Tuning a nanobody against a PTS transporter subunit

The target, PTS lactose/cellobiose transporter subunit IIA from bacteria: MSEELQEALEEISMLIIANSGAARSAAFEALQAAKKKDFAQADQLMESAEKSLQTAHEAHRKLLQMDAKGQVDSVSILLCHAQDHLMGSALAGDLIKEMILLYKEK

The starting binder, a nanobody of 120 residues: QVQLQESGGGLVQAGGSLRLSCAASGSDAVILIMGWYRQAPGKQRELVAAISIAGRARYANSVKGRFTISRDNAANTVYLQMNSLKPEDTAVYYCNVRVPGPDKGLIDYWGQGTQVTVSS

In silico complex, binder last:
Amino acid sequence: MSEELQEALEEISMLIIANSGAARSAAFEALQAAKKKDFAQADQLMESAEKSLQTAHEAHRKLLQMDAKGQVDSVSILLCHAQDHLMGSALAGDLIKEMILLYKEK
Amino acid sequence: QVQLQESGGGLVQAGGSLRLSCAASGSDAVILIMGWYRQAPGKQRELVAAISIAGRARYANSVKGRFTISRDNAANTVYLQMNSLKPEDTAVYYCNVRVPGPDKGLIDYWGQGTQVTVSS
Repeated sequence: MSEELQEALEEISMLIIANSGAARSAAFEALQAAKKKDFAQADQLMESAEKSLQTAHEAHRKLLQMDAKGQVDSVSILLCHAQDHLMGSALAGDLIKEMILLYKEK
Repeated sequence: QVQLQESGGGLVQAGGSLRLSCAASGSDAVILIMGWYRQAPGKQRELVAAISIAGRARYANSVKGRFTISRDNAANTVYLQMNSLKPEDTAVYYCNVRVPGPDKGLIDYWGQGTQVTVSS
């Protein structure tokens, strides 16, 4: 695998990590806003979280497309780390969304 | 096979601005790097700006601070905002994309070029 292709895979992995982190951070901020009954702010922050998560998923899909074409030799620790961040942030977003609904019903 | 369609070139006065765009189509390949090169008469083609799939941009020293590259990954389109244009920016501007190829290397695709002419 060329050094340029390896660098591109690392950049995609870092894009996933950064956007997953941004999504998780925004989702937790939304939860704090919901605890204070600021549901307008909570909804706005969840929208930001969802946009970041969409970006991370789109980057991850590109990695999957490359792998399906045999363009990825192996799974690096960095790629594993990126996928862990994505899955964890996606789950956190889903759970926080439900928790905000509970706060709205109180 | 990636097909590139450039637009936005033309004639502009020194100090003016132009925005180039280039849309890639005709393939499901992942486009890792998109960029702009230019070639003035009698000179070799040179890099102007490139942008990775993650949004990391590089610029030639001669355009840094005046040109901004950006890309829209959903549309497979790259843009070059050219401000404070100088007569020495006059050249044919070529869109370039780099995709994964056989043997785990990268393949370059090139547009046909768009003329930018900056008058004094």

The site takes in the target's N-terminal stretch, from M1 to L15, and a second stretch from K62 to D73. Both are part helix and part loop, and both mix nonpolar and charged side chains. Numbering is sequential along each chain, with no antibody scheme applied.

All the structures and binding changes here are computed predictions, and none has been measured. Each mutant is built from the template, the best design so far, and compared with it. Swaps are always in the binder.

Problem: With L32->I and I53->L, is the binder predicted to hold the target more tightly or more loosely than the template does?

Solution: Neither; predicted binding is about the same, so the template stays. In CDR1, L32 rests against the target's A8 and M66, and isoleucine keeps both while also reaching L5. In CDR2, leucine touches the same target residues as I53 did, I12 and K62. Each swap trades a nonpolar side chain for its isomer, which may be why so little changes.

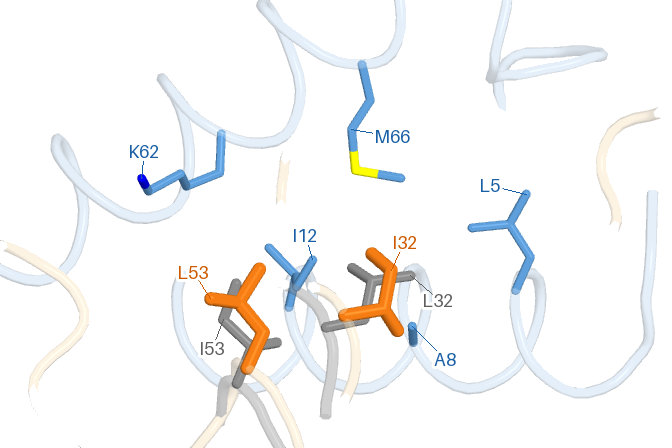
L32->I and I53->L near the target's L5, A8, I12, K62 and M66, with old side chains gray, new ones orange and target residues blue. Throughout, dashed lines are the polar contacts of just the one model drawn; the text counts only contacts that most of the models share.

Problem: Does the mutant with K104->I and L106->K retain less predicted affinity than the template?

Solution: Yes, far less. K104 in CDR3 lies against the target's M1, Q71 and D73, forms a salt bridge with D73, and hydrogen bonds to S2 and the backbone of G70. Nearby, L106 sits against the target's E4 and L5. The mutant cannot be placed reliably on the target, so its contacts are unknown. Isoleucine cannot form a salt bridge, and lysine may be a poor neighbor for the greasy L5.

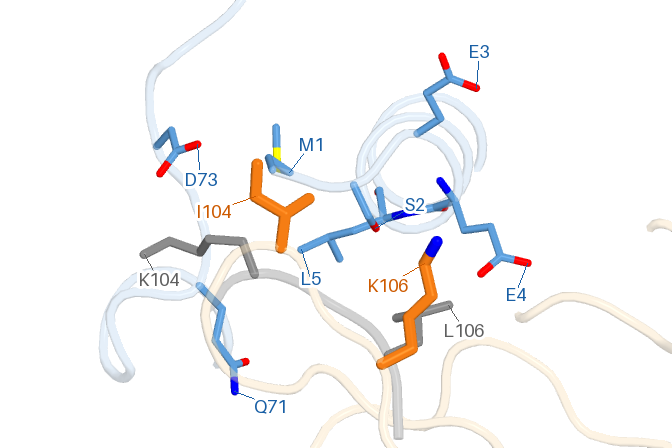
K104->I and L106->K, laid onto the template's pose, near the target's M1, S2, E4, L5, Q71 and D73.

Problem: After D28->V and L106->I, is the binder expected to bind more or less avidly?

Solution: Much less avidly, it seems. D28 in CDR1 holds the target's K69 through a salt bridge and a backbone hydrogen bond, and valine gives up the charge. Isoleucine at 106 stays nonpolar, but branches closer to the backbone and may fit differently against the target's E4 and L5. With no dependable model of the complex, either swap could be responsible.

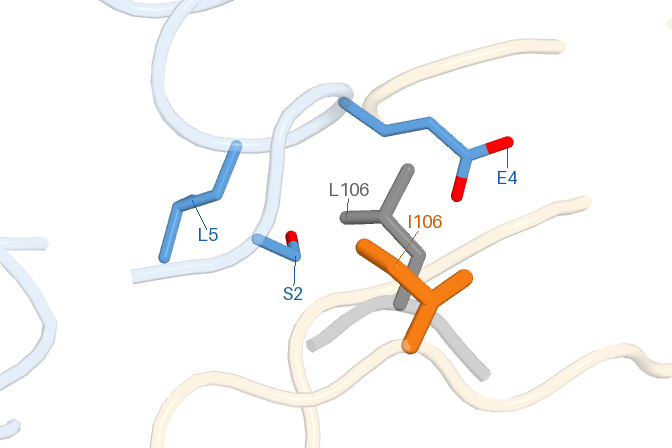
L106->I beside the target's S2, E4 and L5.

Problem: Do I53->Y and P100->Y bring about stronger predicted binding?

Solution: No, predicted binding weakens sharply. I53 meets the target's I12 and K62, while P100 in CDR3 nestles against its L5 and Q71. Two large aromatic rings may be more than these spots can hold, though the binding mode is too uncertain to show a clash.

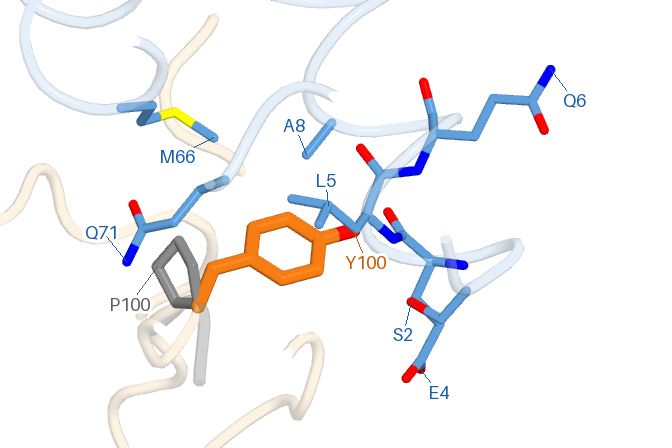
P100->Y, laid onto the template's pose, near the target's L5, A8, M66 and Q71.

Problem: What does P100->T do to the binder's predicted affinity?

Solution: It lowers it a great deal, and no convincing bound arrangement emerges. This swap comes alone, so the loss belongs to position 100. Threonine is close to proline in size, which makes bulk an unlikely cause. More plausibly, the proline ring both fits against the target's L5 and Q71 and holds CDR3 in shape, something neither threonine nor tyrosine can copy.

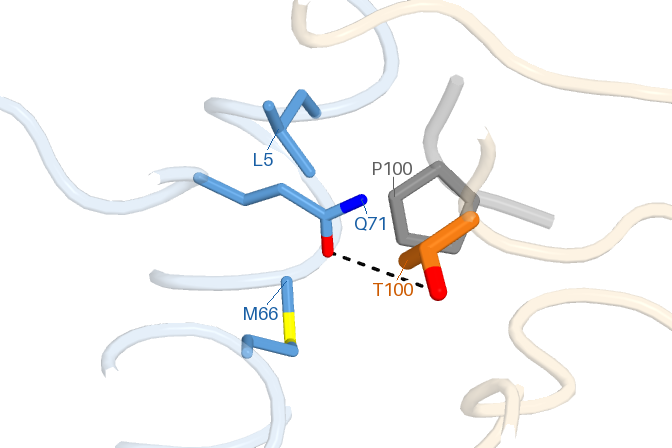
P100->T beside the target's L5, M66 and Q71.

Problem: True or false: V30->L with A54->G would boost predicted affinity.

Solution: False; predicted affinity goes down. V30 in CDR1 touches the target's K62 and M66, and A54 in CDR2 touches its E11. Leucine needs more room, while glycine removes a methyl group and loosens the backbone. Either might spoil the fit, but the mutant's position is too doubtful to tell.

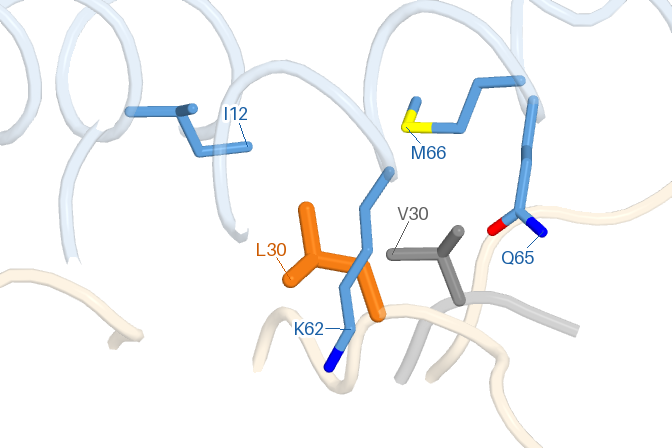
V30->L beside the target's I12, K62, Q65 and M66.

Problem: Is a mutant carrying D28->F and S52->D modelled as binding more tightly or more loosely than the template?

Solution: Far more loosely, and without a trustworthy placement. Phenylalanine cannot keep the salt bridge from D28 to the target's K69. In CDR2, S52 hydrogen bonds to the target's E11, and aspartate would replace that hydroxyl with a negative charge likely to repel the glutamate.

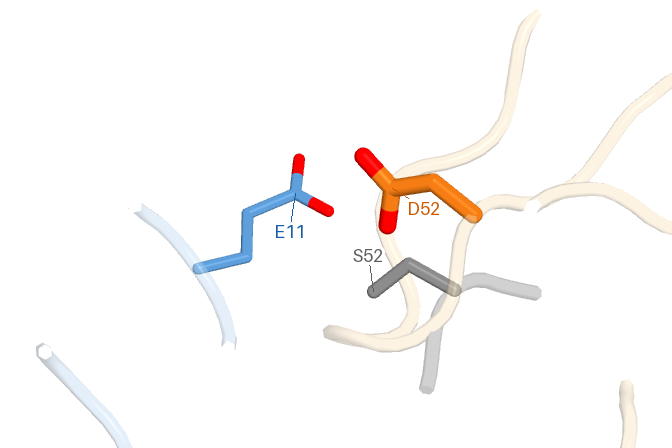
S52->D beside the target's E11.

Problem: With S52->D and K104->N, does the binder retain less predicted affinity?

Solution: Yes, it retains much less. Aspartate again brings a like charge toward the target's E11. Asparagine is shorter than lysine and neutral, so it cannot form a salt bridge with the target's D73. Both are reasonable suspects, but the prediction settles on no clear complex.

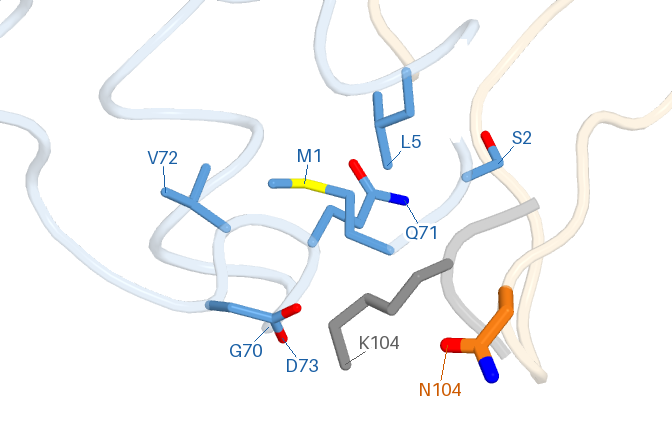
K104->N, laid onto the template's pose, near the target's M1, S2, G70, Q71 and D73.

Problem: After A54->F and K104->V, is modelled binding more or less avid?

Solution: Far less avid, it seems, and the new contacts cannot be read with confidence. Phenylalanine puts a large ring where a methyl group met the target's E11. Valine has neither the reach nor the charge that K104 brings to the target's M1, Q71 and D73. Crowding, lost contact or both could account for the result.

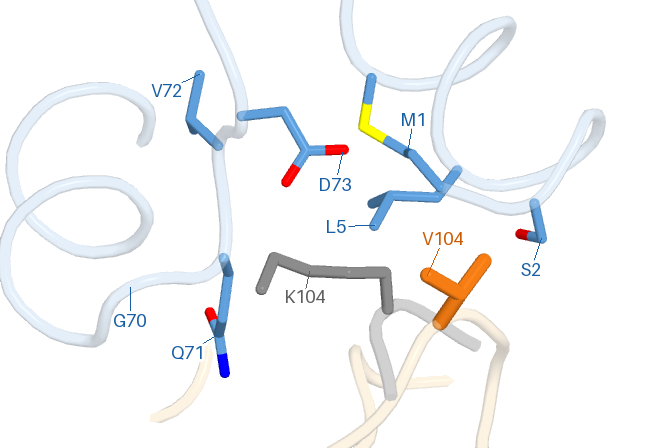
K104->V, laid onto the template's pose, near the target's M1, S2, G70, Q71 and D73.

Problem: Do R56->F and R98->K bring about stronger binding in the prediction?

Solution: Yes, stronger binding is predicted, and this mutant becomes the template. R56 in CDR2 only grazes the target's E11, whereas phenylalanine lies against both E11 and M14. An aromatic ring suits methionine and the carbon stretch of a glutamate. In CDR3, lysine keeps the salt bridge that R98 made with the target's E4, and also rests against that residue.

The rest of the interface adjusts. The binder's I33 now touches E4, and P100 trades the target's L5 for M66. D28 loses its backbone hydrogen bond to K69, and K104 loses one to S2 while keeping their backbone-to-backbone link. The credit cannot be divided between the swaps.

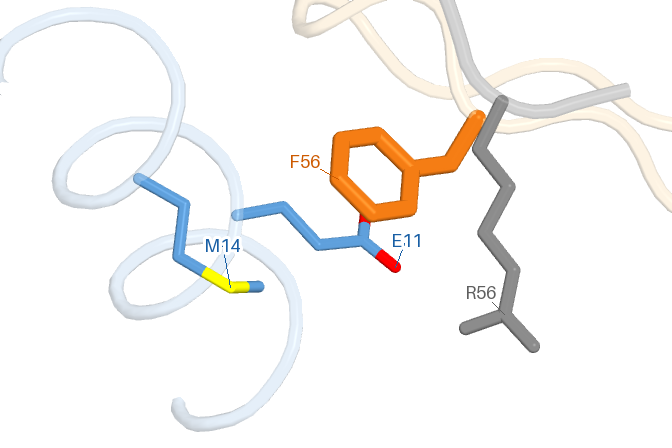
R56->F beside the target's E11 and M14.

Problem: What does A29->D do to predicted affinity?

Solution: It raises it, and the swap joins the template. A29 in CDR1 hardly reaches the target's K69. Aspartate forms a salt bridge with that lysine and a hydrogen bond to the target's Q71. Next door, the binder's D28 gives up its own salt bridge to K69 and regains its backbone hydrogen bond. The salt bridge has therefore moved, and the gain probably comes from a better placed acid with added hydrogen bonding around it.

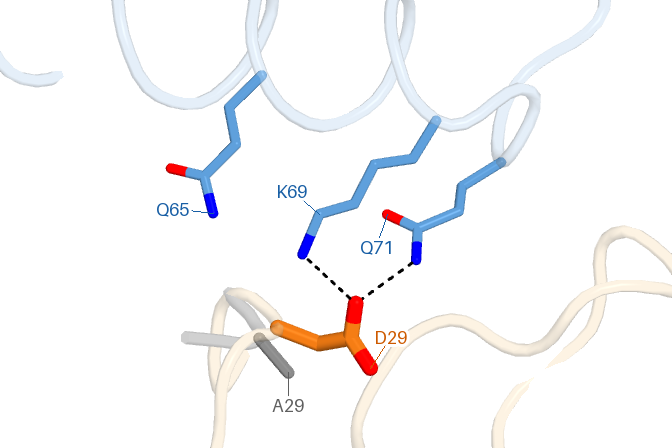
A29->D beside the target's Q65, K69 and Q71.

Problem: True or false: F56->S with G101->K would boost the computed affinity.

Solution: False; computed affinity drops steeply, and the binder finds no reliable seat. Serine removes the ring that covers the target's E11 and M14. G101 in CDR3 only brushes the target's Q71, but a glycine can matter for the turns it permits, so lysine could distort the loop.

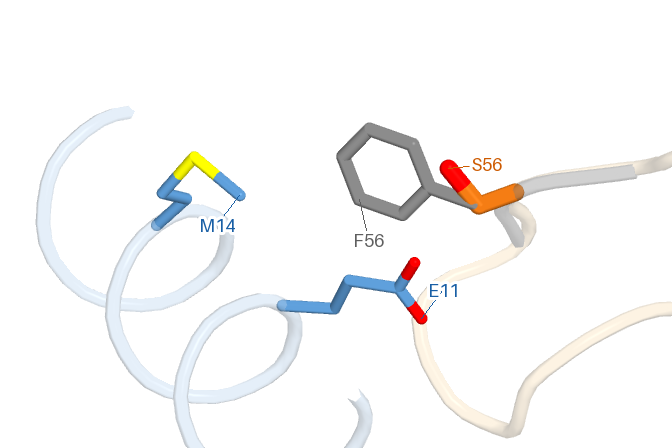
F56->S, laid onto the template's pose, near the target's E11 and M14.

Problem: With K98->R and K104->Y, is binding expected to be tighter or looser than the template's?

Solution: Much looser, with no credible bound structure. In this template, K104 lies along the target's M1, Q71, V72 and D73 and keeps its backbone link to S2. Tyrosine is broad and neutral, and may not suit that space. Arginine at 98 bridged to the target's E4 in the starting design, which makes tyrosine the likelier culprit, though neither swap is tried alone.

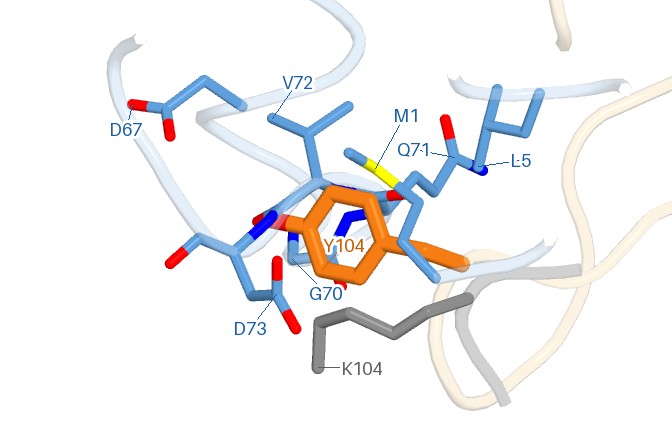
K104->Y, laid onto the template's pose, near the target's M1, Q71, V72 and D73.

Problem: Does the mutant with S52->H and K104->N retain less modelled affinity?

Solution: Yes, far less, and where it sits is unclear. Histidine can donate a hydrogen bond, but may be too bulky to meet the target's E11 as serine does. Asparagine again shortens the side chain at 104 and removes its charge near the target's D73.

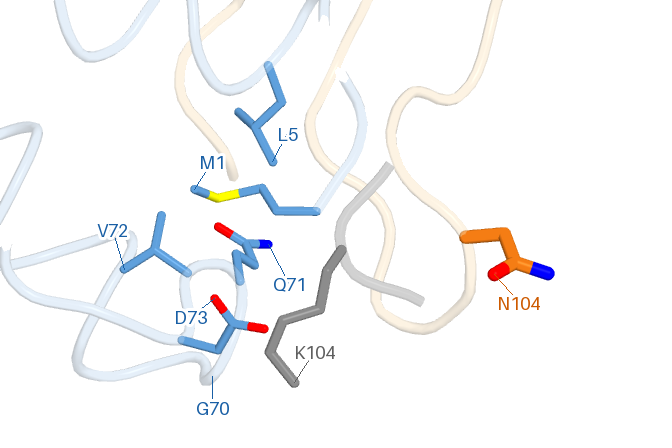
K104->N, laid onto the template's pose, near the target's M1, Q71, V72 and D73.

Problem: After L32->F and G101->Q, is the binder predicted to bind more or less avidly?

Solution: Much less avidly, it seems. The spot by the target's A8 and M66 has accepted leucine and isoleucine, but phenylalanine may overfill it. Glutamine, like lysine earlier, takes away glycine's backbone freedom at 101. Both ideas are inferences, since the complex is too uncertain to inspect.

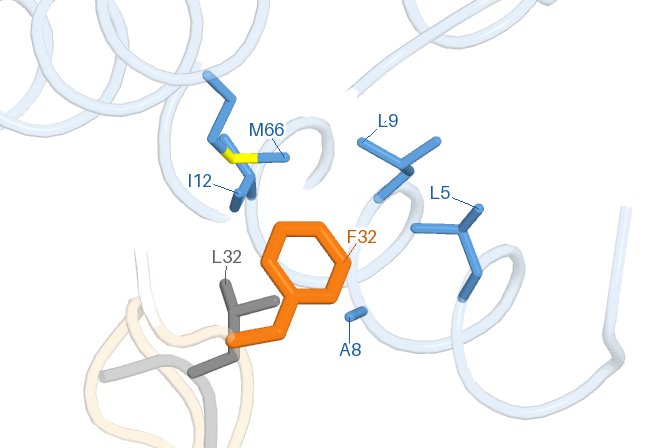
L32->F beside the target's L5, A8, I12 and M66.

Problem: Do I53->V and G105->N bring about stronger computed binding?

Solution: Yes, computed binding strengthens, and both swaps enter the template. Valine touches the target's I12 and K62, just as isoleucine did. Asparagine at 105 in CDR3, like the glycine before it, only skims the target's S2 and L5. The contacts do not explain this gain.

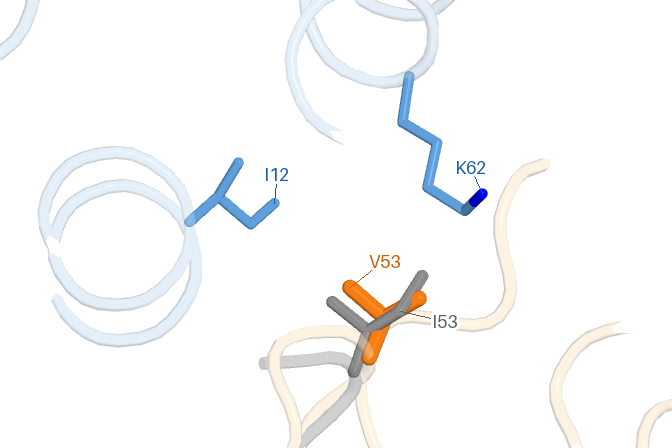
I53->V beside the target's I12 and K62.

Problem: What do S52->W and F56->H do to the expected affinity?

Solution: They lower it greatly. Tryptophan touches the target's A8 but loses the serine's hydrogen bond to E11. Histidine stays against E11 but no longer reaches the target's M14. The binder's K104 picks up a hydrogen bond to the backbone of G70, which apparently cannot make up for the losses in CDR2.

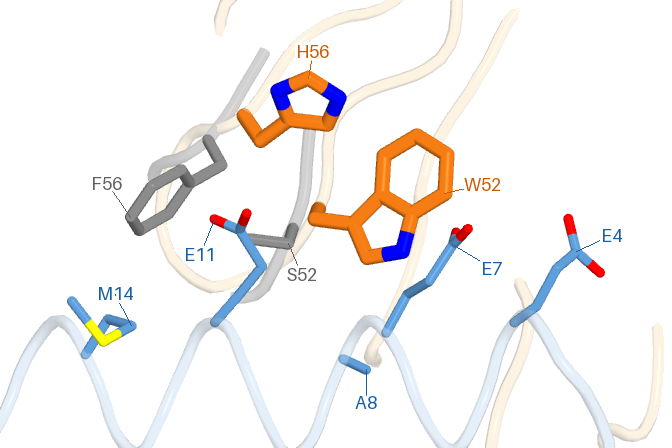
S52->W and F56->H beside the target's E4, A8, E11 and M14.

Problem: True or false: F56->I with L106->H would boost predicted affinity.

Solution: False; predicted affinity falls a long way. Isoleucine keeps contact with the target's E11 but loses M14. Histidine touches and hydrogen bonds to the target's E4, but gives up leucine's contact with L5.

Elsewhere, the binder's L32 shifts from the target's M66 to L5, and A54 loses I12. D28 trades a backbone hydrogen bond to Q65 for a salt bridge with K69, and K104 gains a hydrogen bond to the G70 backbone. The new polar contacts seem not to repay the lost nonpolar ones.

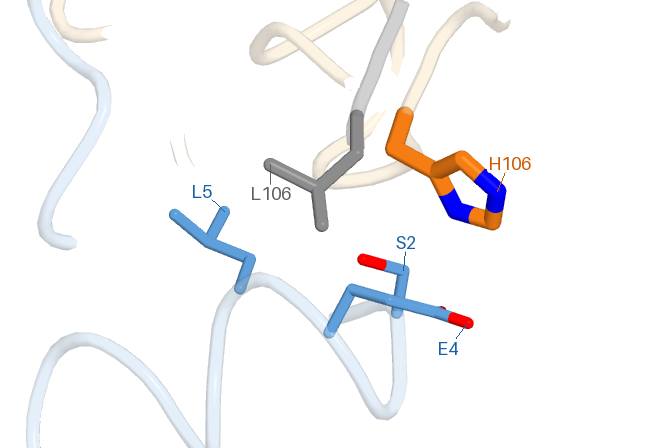
L106->H beside the target's S2, E4 and L5.

The best design overall carries A29->D, I53->V, R56->F, R98->K and G105->N. It is predicted to bind far better than the start, with moderate confidence in the modelled interface.

Its sequence: QVQLQESGGGLVQAGGSLRLSCAASGSDDVILIMGWYRQAPGKQRELVAAISVAGFARYANSVKGRFTISRDNAANTVYLQMNSLKPEDTAVYYCNVKVPGPDKNLIDYWGQGTQVTVSS

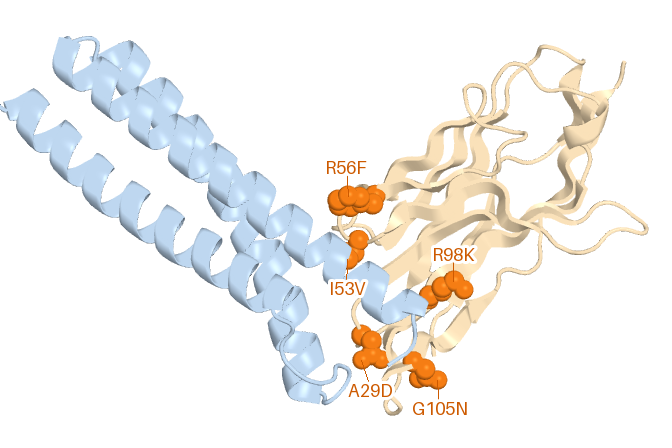
The whole final complex, with the target pale blue, the binder pale orange and side chains that differ from the start shown as orange spheres.

So what does this target want? The predictions favor a nonpolar center with well matched polar groups around it. In the binder, that means modest aliphatic side chains at V30, L32, V53, A54 and L106, covering the target's L5, A8, I12, L15 and M66. It also means phenylalanine at 56 to reach M14, and proline at 100 against M66 and Q71. Around these, the favored design has aspartates at 28 and 29 facing the target's K69, serine at 52 for E11, lysine at 98 for E4, and lysine at 104 lying along M1 and Q71 to D73.

The predictions argue against replacing P100 or K104, putting an acid or a ring at 52, adding aromatic bulk at 32, 53 or 54, and giving up contact with the target's M14 or L5. Mutants that lose D28 or G101 also fare badly. Only the evidence for D29 and P100 comes from single swaps, so the other preferences are less certain.